# Tuning a nanobody against the FKBP2 isomerase domain

The target is the FKBP-type domain of bovine FKBP2, a peptidyl-prolyl cis-trans isomerase. The site is a largely aromatic pocket bordered by loops, and the binder is a 119-residue nanobody.

Target sequence: GDVLHMHYTGKLEDGTEFDSSLPQNQPFVFSLGTGQVIKGWDQGLLGMCEGEKRKLVIPSELGYGERGAPPKIPGGATLVFEVELLKIE

Starting nanobody: EVQLVESGGGLVQAGGSLRLSCAASGFNFGRNIMYWYRQAPGKQRVVVASISTDGDTDYSNSVKGRFTISRDNAKNTVYLQMNSLKPEDTAVYYCARLQPPYPEDLFHWGQGTQVTVSS

This is the structural model for those sequences.
């Protein structure tokens, strides 16, 4: 239920970037554990401390499944997020 | 508040054309993948077209070559140009948005726009 402020870069397994918060320098803000983000984030970010950087490797069933999020995220894709926790509220 | 308002639907004869519009507000439109979905009577809502933030597109096989999705980020608007319409294209058309890492559950905030194609 904590509100996290994060920077992230999301990539496919081959390194192709599909999204990032860094170019606009605008942190992504959400409530952890409430389903506001994909399951891989709700599970993978537990226990993060402010200032921590983490690499998340998210199988498709905890991400976007067999449908994906076309055009950038194909079905069945494993997602790699590099994240930095800026602030916990 | 996120709002997506579809318009441009109507009654058209087979072989005709329509252009749908979706006006968006309440979110960073340029950071969102935009989708057109349709729901025919008694059927599940299905995706027909998508457009990424950098303009890459994807289409269902049933509409490839006939429909074109486009976006105008200055106007926060996504369009669906529908040509060579067939009776099976009859449906309520919805737009939707997705910004990873948000979950797959695509939300729309409008009532959709009805497209009816007569034979």
């Amino acid at each position: 239920g904590d509100v996290l402020h994060m920077h992230y870069t999301g990539k496919l397994e081959d390194g192709t970037e599909f999204d990032s918060s860094l170019p606009q320098n605008q942190p992504f803000v959400f409530s952890l554990g409430t389903g506001q983000v994909i399951k891989g984030w709700d599970q993978g970010l537990l226990g993060m401390c402010e200032g921590e950087k983490r690499k998340l490797v998210i199988p498709s069933e905890l991400g976007y499944g067999e449908r994906g999020a076309p055009p950038k995220i194909p079905g069945g894709a494993t997602l790699v997020f590099e994240v930095e926790l800026l602030k916990i509220e | 508040e996120v709002q997506l308002v579809e318009s441009g639907g109507g009654l058209v004869q087979a072989g005709g054309s329509l252009r749908l519009s979706c006006a968006a507000s309440g979110f960073n439109f340029g950071r969102n993948i935009m989708y057109w979905y349709r729901q025919a009577p008694g059927k599940q809502r299905v995706v027909v077209a998508s457009i990424s933030t950098d303009g890459d597109t994807d289409y269902s096989n049933s509409v490839k070559g006939r429909f074109t999705i486009s976006r105008d980020n200055a106007k926060n608007t996504v369009y669906l140009q529908m040509n060579s319409l067939k009776p099976e294209d009859t449906a309520v058309y919805y737009c939707a948005r997705l910004q990873p890492p948000y979950p797959e559950d695509l939300f729309h905030w409008g009532q959709g726009t009805q497209v009816t194609v007569s034979s």

Numbering runs sequentially along each chain, without an antibody scheme. All structures and outcomes here are computed, and none has been checked by experiment.

Target Tyr8, Phe18, Phe28, Trp41, Tyr64 and Phe81 line the pocket, which receives Pro100 and Pro101 of the nanobody's CDR3. CDR1 Arg31 pairs with target Asp19, while CDR2 lies against target Pro70, Pro71 and Lys72. Each variant is built on, and compared with, the best design so far, called the parent.

## 1. Ser52→Tyr and Tyr102→Glu

The modelled interaction of the Ser52→Tyr, Tyr102→Glu variant probably loses strength against the parent, which stays. Tyr52 rests on target Pro71 and Lys72 as serine does, and Glu102 keeps the contact with target Phe28 and the backbone hydrogen bond to Tyr64. These contacts explain little, though a carboxylate beside Phe28 may be costly to desolvate.

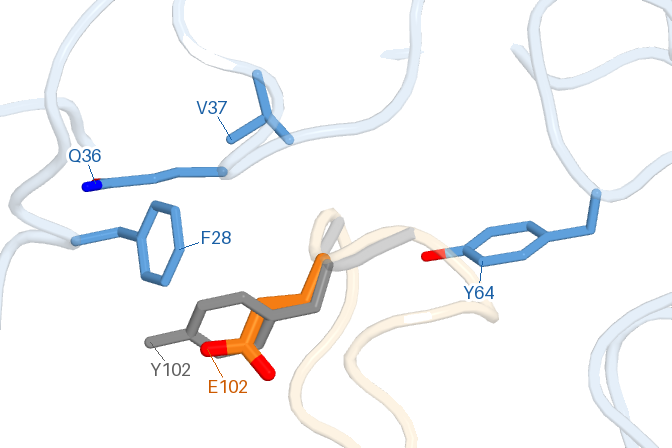
Tyr102→Glu, with the old side chain gray, the new one orange, and target Phe28, Gln36, Val37 and Tyr64 blue. Dashes in these pictures mark polar contacts in a single prediction; the text follows the consensus of the predictions, so the two can differ.

## 2. Ser52→Ile and Thr57→Tyr

With Ser52→Ile and Thr57→Tyr, predicted engagement with the target fades, and neither is kept. In the parent's CDR2, Ser52 sits against target Pro71 and Lys72, while Thr57 only grazes Pro71. The variant cannot be placed reliably, so crowding by the larger side chains is only a guess.

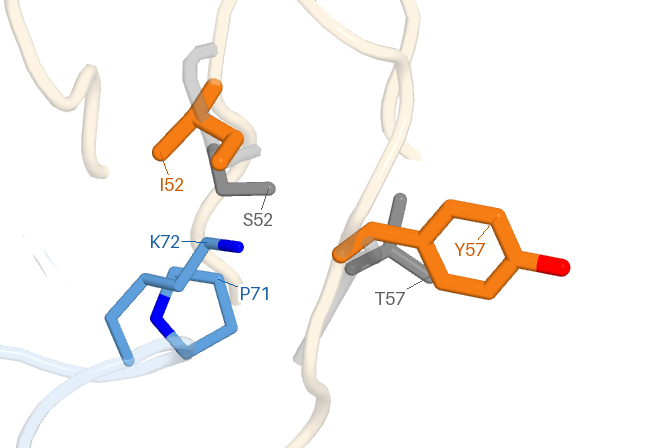
Ser52→Ile and Thr57→Tyr beside target Pro71 and Lys72.

## 3. Leu98→Phe and Pro100→Leu

Leu98→Phe with Pro100→Leu is predicted to bind more tightly, and becomes the parent. Leu100 retains proline's contacts with target Phe18 and Tyr64 and also reaches Asp19 and Ile73, although its backbone hydrogen bond to Tyr8 is absent from this model. Phe98 stays on target Tyr64 but leaves Ala69. Fuller packing by leucine is a plausible cause, but the two replacements cannot be separated.

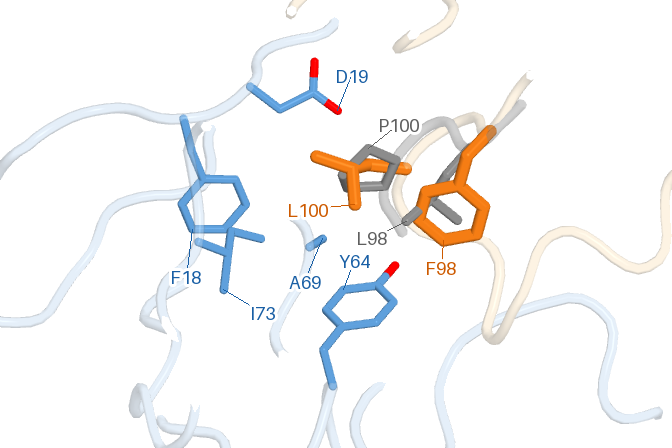
Leu98→Phe and Pro100→Leu among target Phe18, Asp19, Tyr64, Ala69 and Ile73.

## 4. Tyr35→Phe and Asp56→Ile

For the Tyr35→Phe, Asp56→Ile variant, computed binding is far worse, so the parent stands. No dependable complex emerges, but the chemistry removed is clear. Phenylalanine lacks the hydroxyl that CDR1 Tyr35 offers to the backbone of target Pro70, and isoleucine cannot reproduce the salt bridge from CDR2 Asp56 to target Lys72. Either loss could matter.

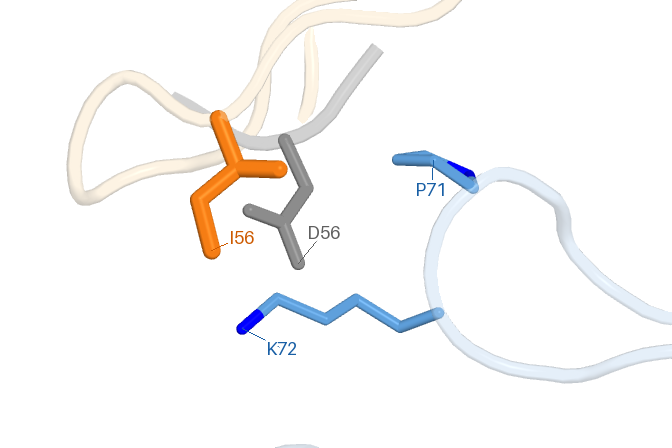
Asp56→Ile next to target Pro71 and Lys72.

## 5. Ser50→Ile and Pro101→Leu

The sequence containing Ser50→Ile and Pro101→Leu is expected to bind far more loosely, and is dropped. In the parent, Pro101 nestles against target Tyr8, Phe28 and Trp41, with backbone hydrogen bonds to Ile38 and Tyr64. Binder Ser50 just brushes target Pro70 and Pro71. Losing proline's ring may unsettle CDR3, but there is no trustworthy structure to check.

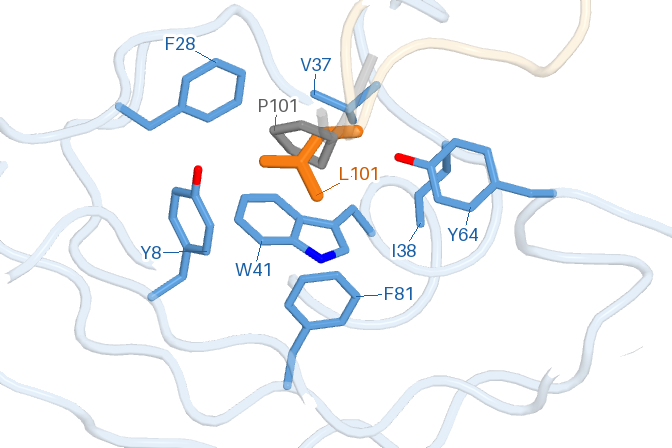
Pro101→Leu with target residues including Tyr8, Phe28, Ile38 and Trp41.

## 6. Arg31→Tyr and Pro101→Ile

The predicted interaction of the Arg31→Tyr, Pro101→Ile variant loses a great deal of strength, leaving the parent in place. Binder Arg31 hydrogen-bonds to target Tyr8, touches Gln24 and forms a salt bridge with Asp19 that tyrosine cannot make. The variant's placement is uncertain, and the lost charge, the lost proline or both may be responsible.

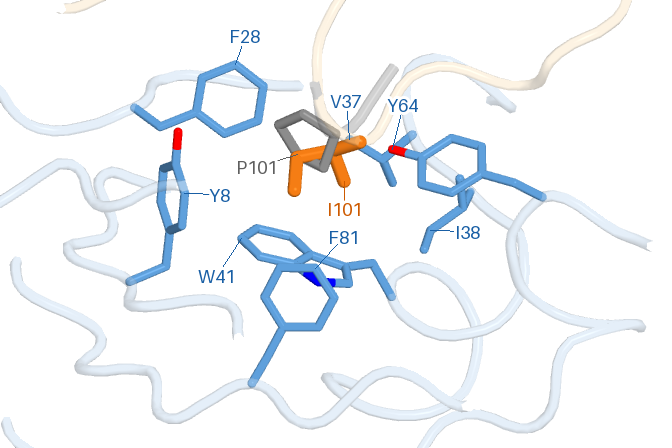
Pro101→Ile with target residues including Tyr8, Trp41, Tyr64 and Phe81.

## 7. Pro103→Ser and Glu104→Trp

With Pro103→Ser and Glu104→Trp, modelled engagement intensifies greatly, and both pass into the new parent. Where Pro103 leans on target Gln36 and Val37, Ser103 hydrogen-bonds to the backbones of Gly35 and Gln36. Glu104 has no persistent contact in the outgoing parent, whereas Trp104 covers target Tyr64, Arg67 and Ala69 and hydrogen-bonds to the Gly68 backbone.

The indole's broad face and NH donor seem well suited to this rim, and serine may let the loop adjust. Their separate contributions are unknown.

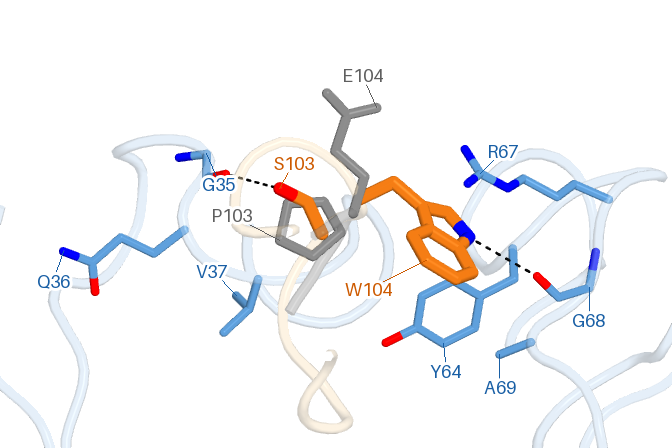
Pro103→Ser and Glu104→Trp with target Gly35 to Val37, Tyr64 and Arg67 to Ala69.

## 8. Asn28→Thr

Asn28→Thr is about indistinguishable from the parent in predicted binding, and is not adopted. This CDR1 position trades a glancing contact with target Gln24 for one with Gln26, as might be expected at the interface edge. Binder Trp104 also loses its contacts with target Gly68 and Ala69, at no evident cost.

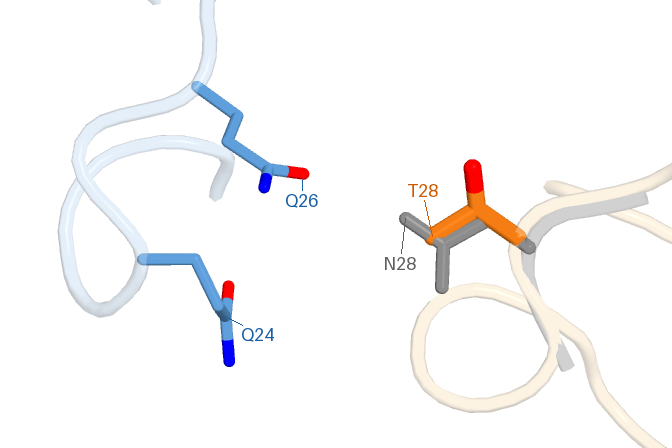
Asn28→Thr near target Gln24 and Gln26.

## 9. Asp56→Gln and Tyr102→Ile

For the Asp56→Gln, Tyr102→Ile variant, predicted binding is far worse, and the parent is retained. Gln56 hydrogen-bonds to target Lys72 and the Pro71 backbone, but the salt bridge is gone. Ile102 preserves tyrosine's contacts with target Phe28 and Tyr64, while binder Ser103 loses its bond to target Gly35. The missing charge would fit variant 4, though the missing aromatic ring could also contribute.

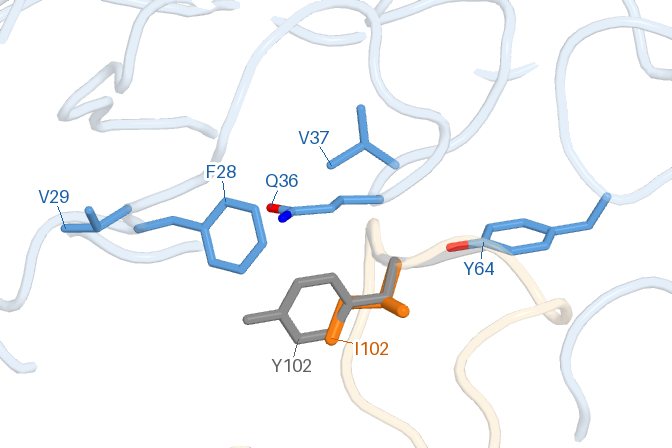
Tyr102→Ile beside target Phe28, Val29, Gln36, Val37 and Tyr64.

## 10. Gln99→His and Pro101→Trp

The sequence containing Gln99→His and Pro101→Trp is computed to bind far more loosely, and is set aside. His99 settles on target Phe28, which glutamine only skims. Trp101 keeps proline's contacts, extends to target Phe18, Ile73 and Leu79, and hydrogen-bonds to Tyr8 and Asp19. Meanwhile, binder Leu100 loses target Tyr8, Phe18 and Ile73. The indole may win its extra contacts by displacing its neighbor.

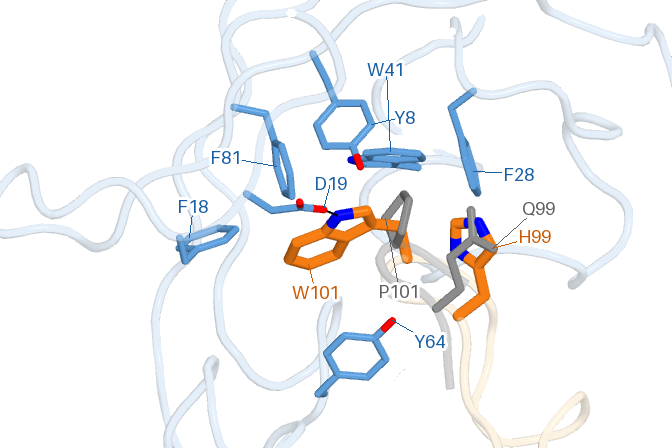
Gln99→His and Pro101→Trp with target residues including Tyr8, Phe18, Asp19 and Phe28.

## 11. Phe107→Ile

The interaction made by the Phe107→Ile variant gains predicted strength, making it the parent. Neither side chain at this CDR3 position steadily touches the target. Elsewhere, binder Tyr35 gains packing against target Pro70, framework Tyr37 hydrogen-bonds to target Arg67, and binder Tyr102 meets target Gln36. The effect is presumably indirect, perhaps through how CDR3 sits against the nanobody's body.

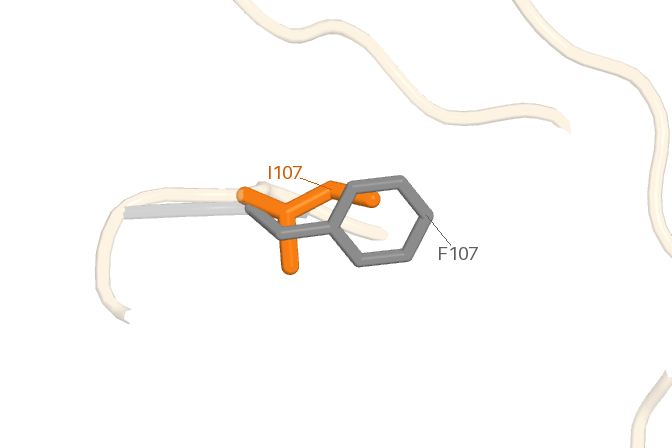
Phe107→Ile, with no target residue near enough to draw.

## 12. Leu100→Tyr and Pro101→Met

With Leu100→Tyr and Pro101→Met, computed engagement fades sharply, and both are discarded. Met101 reproduces proline's contacts. Tyr100 gains hydrogen bonds to the backbones of target Ala69, Pro70 and Lys72, but gives up Tyr8 and Tyr64, and binder Arg31 loses target Tyr8 and Gln24. The new bonds may come at the price of a poorly seated loop.

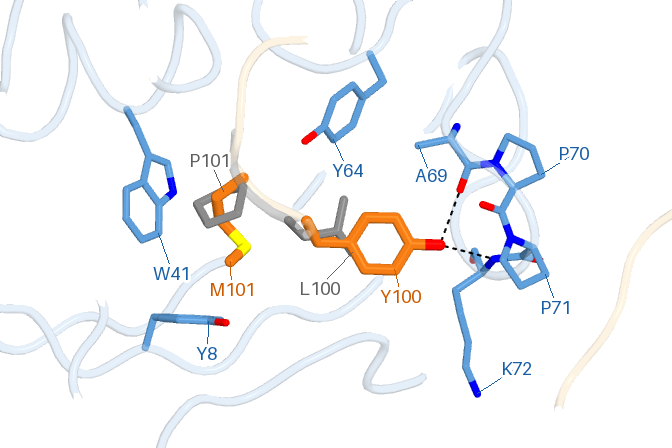
Leu100→Tyr and Pro101→Met among target Tyr8, Trp41, Tyr64 and Ala69 to Lys72.

## 13. Leu100→Ile

Leu100→Ile is predicted to bind about as tightly as the parent, so leucine stays. Isoleucine keeps all of leucine's contacts and adds target Phe81, with small gains and losses elsewhere. This part of the pocket appears to accept either aliphatic shape.

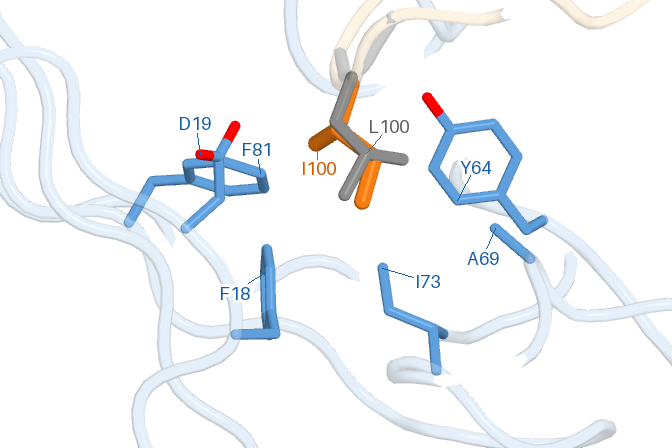
Leu100→Ile with target residues including Phe18, Tyr64, Ile73 and Phe81.

## 14. Ser103→Pro and Trp104→Pro

For the Ser103→Pro, Trp104→Pro variant, modelled binding is far worse, and the parent remains. Pro103 touches target Gln36 and Val37 but loses the backbone hydrogen bond to Gln36, consistent with proline lacking an amide hydrogen. Of tryptophan's partners, Pro104 retains only target Tyr64. The pair seems to undo what variant 7 gains.

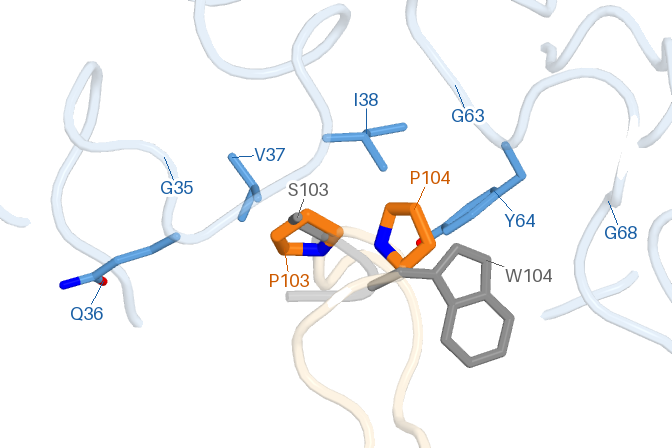
Ser103→Pro and Trp104→Pro near target Gly35 to Ile38, Gly63, Tyr64 and Gly68.

## 15. Tyr35→Met and Pro101→Leu

The sequence containing Tyr35→Met and Pro101→Leu is predicted to bind far more loosely, and is not kept. Met35 loses tyrosine's hold on target Pro70. Leu101 matches proline's contacts, yet binder Arg31 again leaves target Tyr8 and Gln24. The missing hydroxyl, a less constrained CDR3 or both could explain the result.

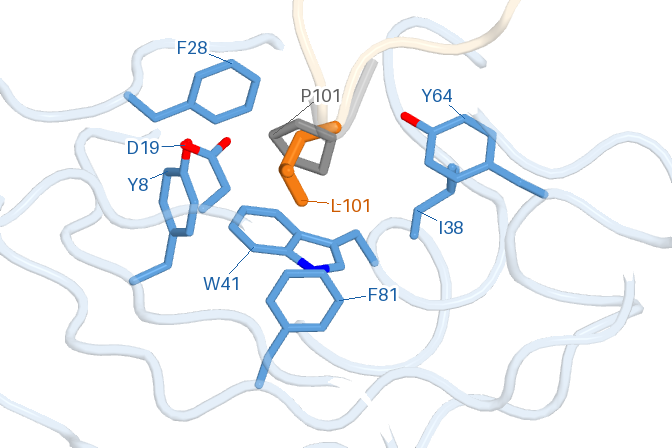
Pro101→Leu with target residues including Tyr8, Asp19, Phe28 and Trp41.

## The resulting design

The best design is variant 11, carrying Leu98→Phe, Pro100→Leu, Pro103→Ser, Glu104→Trp and Phe107→Ile. It is predicted to bind far better than the start, with a confidently modelled interface.

Final sequence: EVQLVESGGGLVQAGGSLRLSCAASGFNFGRNIMYWYRQAPGKQRVVVASISTDGDTDYSNSVKGRFTISRDNAKNTVYLQMNSLKPEDTAVYYCARFQLPYSWDLIHWGQGTQVTVSS

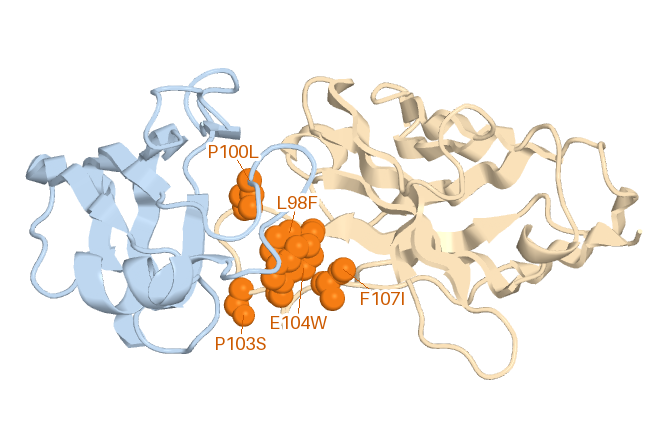
The final complex, with the target pale blue, the nanobody pale orange and the replaced side chains as orange spheres.

## What this target wants

The predictions favor a CDR3 with proline at 101 in the aromatic pocket and leucine or isoleucine at 100, accompanied by Phe98. At the rim they favor Ser103 with Trp104, combining hydrogen bonds to the target backbone with broad aromatic packing. Ile107 is the only replacement shown to help alone, apparently indirectly.

Around this core, they favor keeping binder Arg31 opposite target Asp19, Tyr35 on target Pro70, Tyr102 on target Phe28, and a small residue at 52 with acidic Asp56 beside target Lys72. These preferences rest on paired replacements, as does that for Pro101, although every variant lacking that proline fares far worse. The models argue against enlarging position 101, adding bulk to CDR2, stripping those polar partners or placing prolines at both 103 and 104, even when new contacts appear.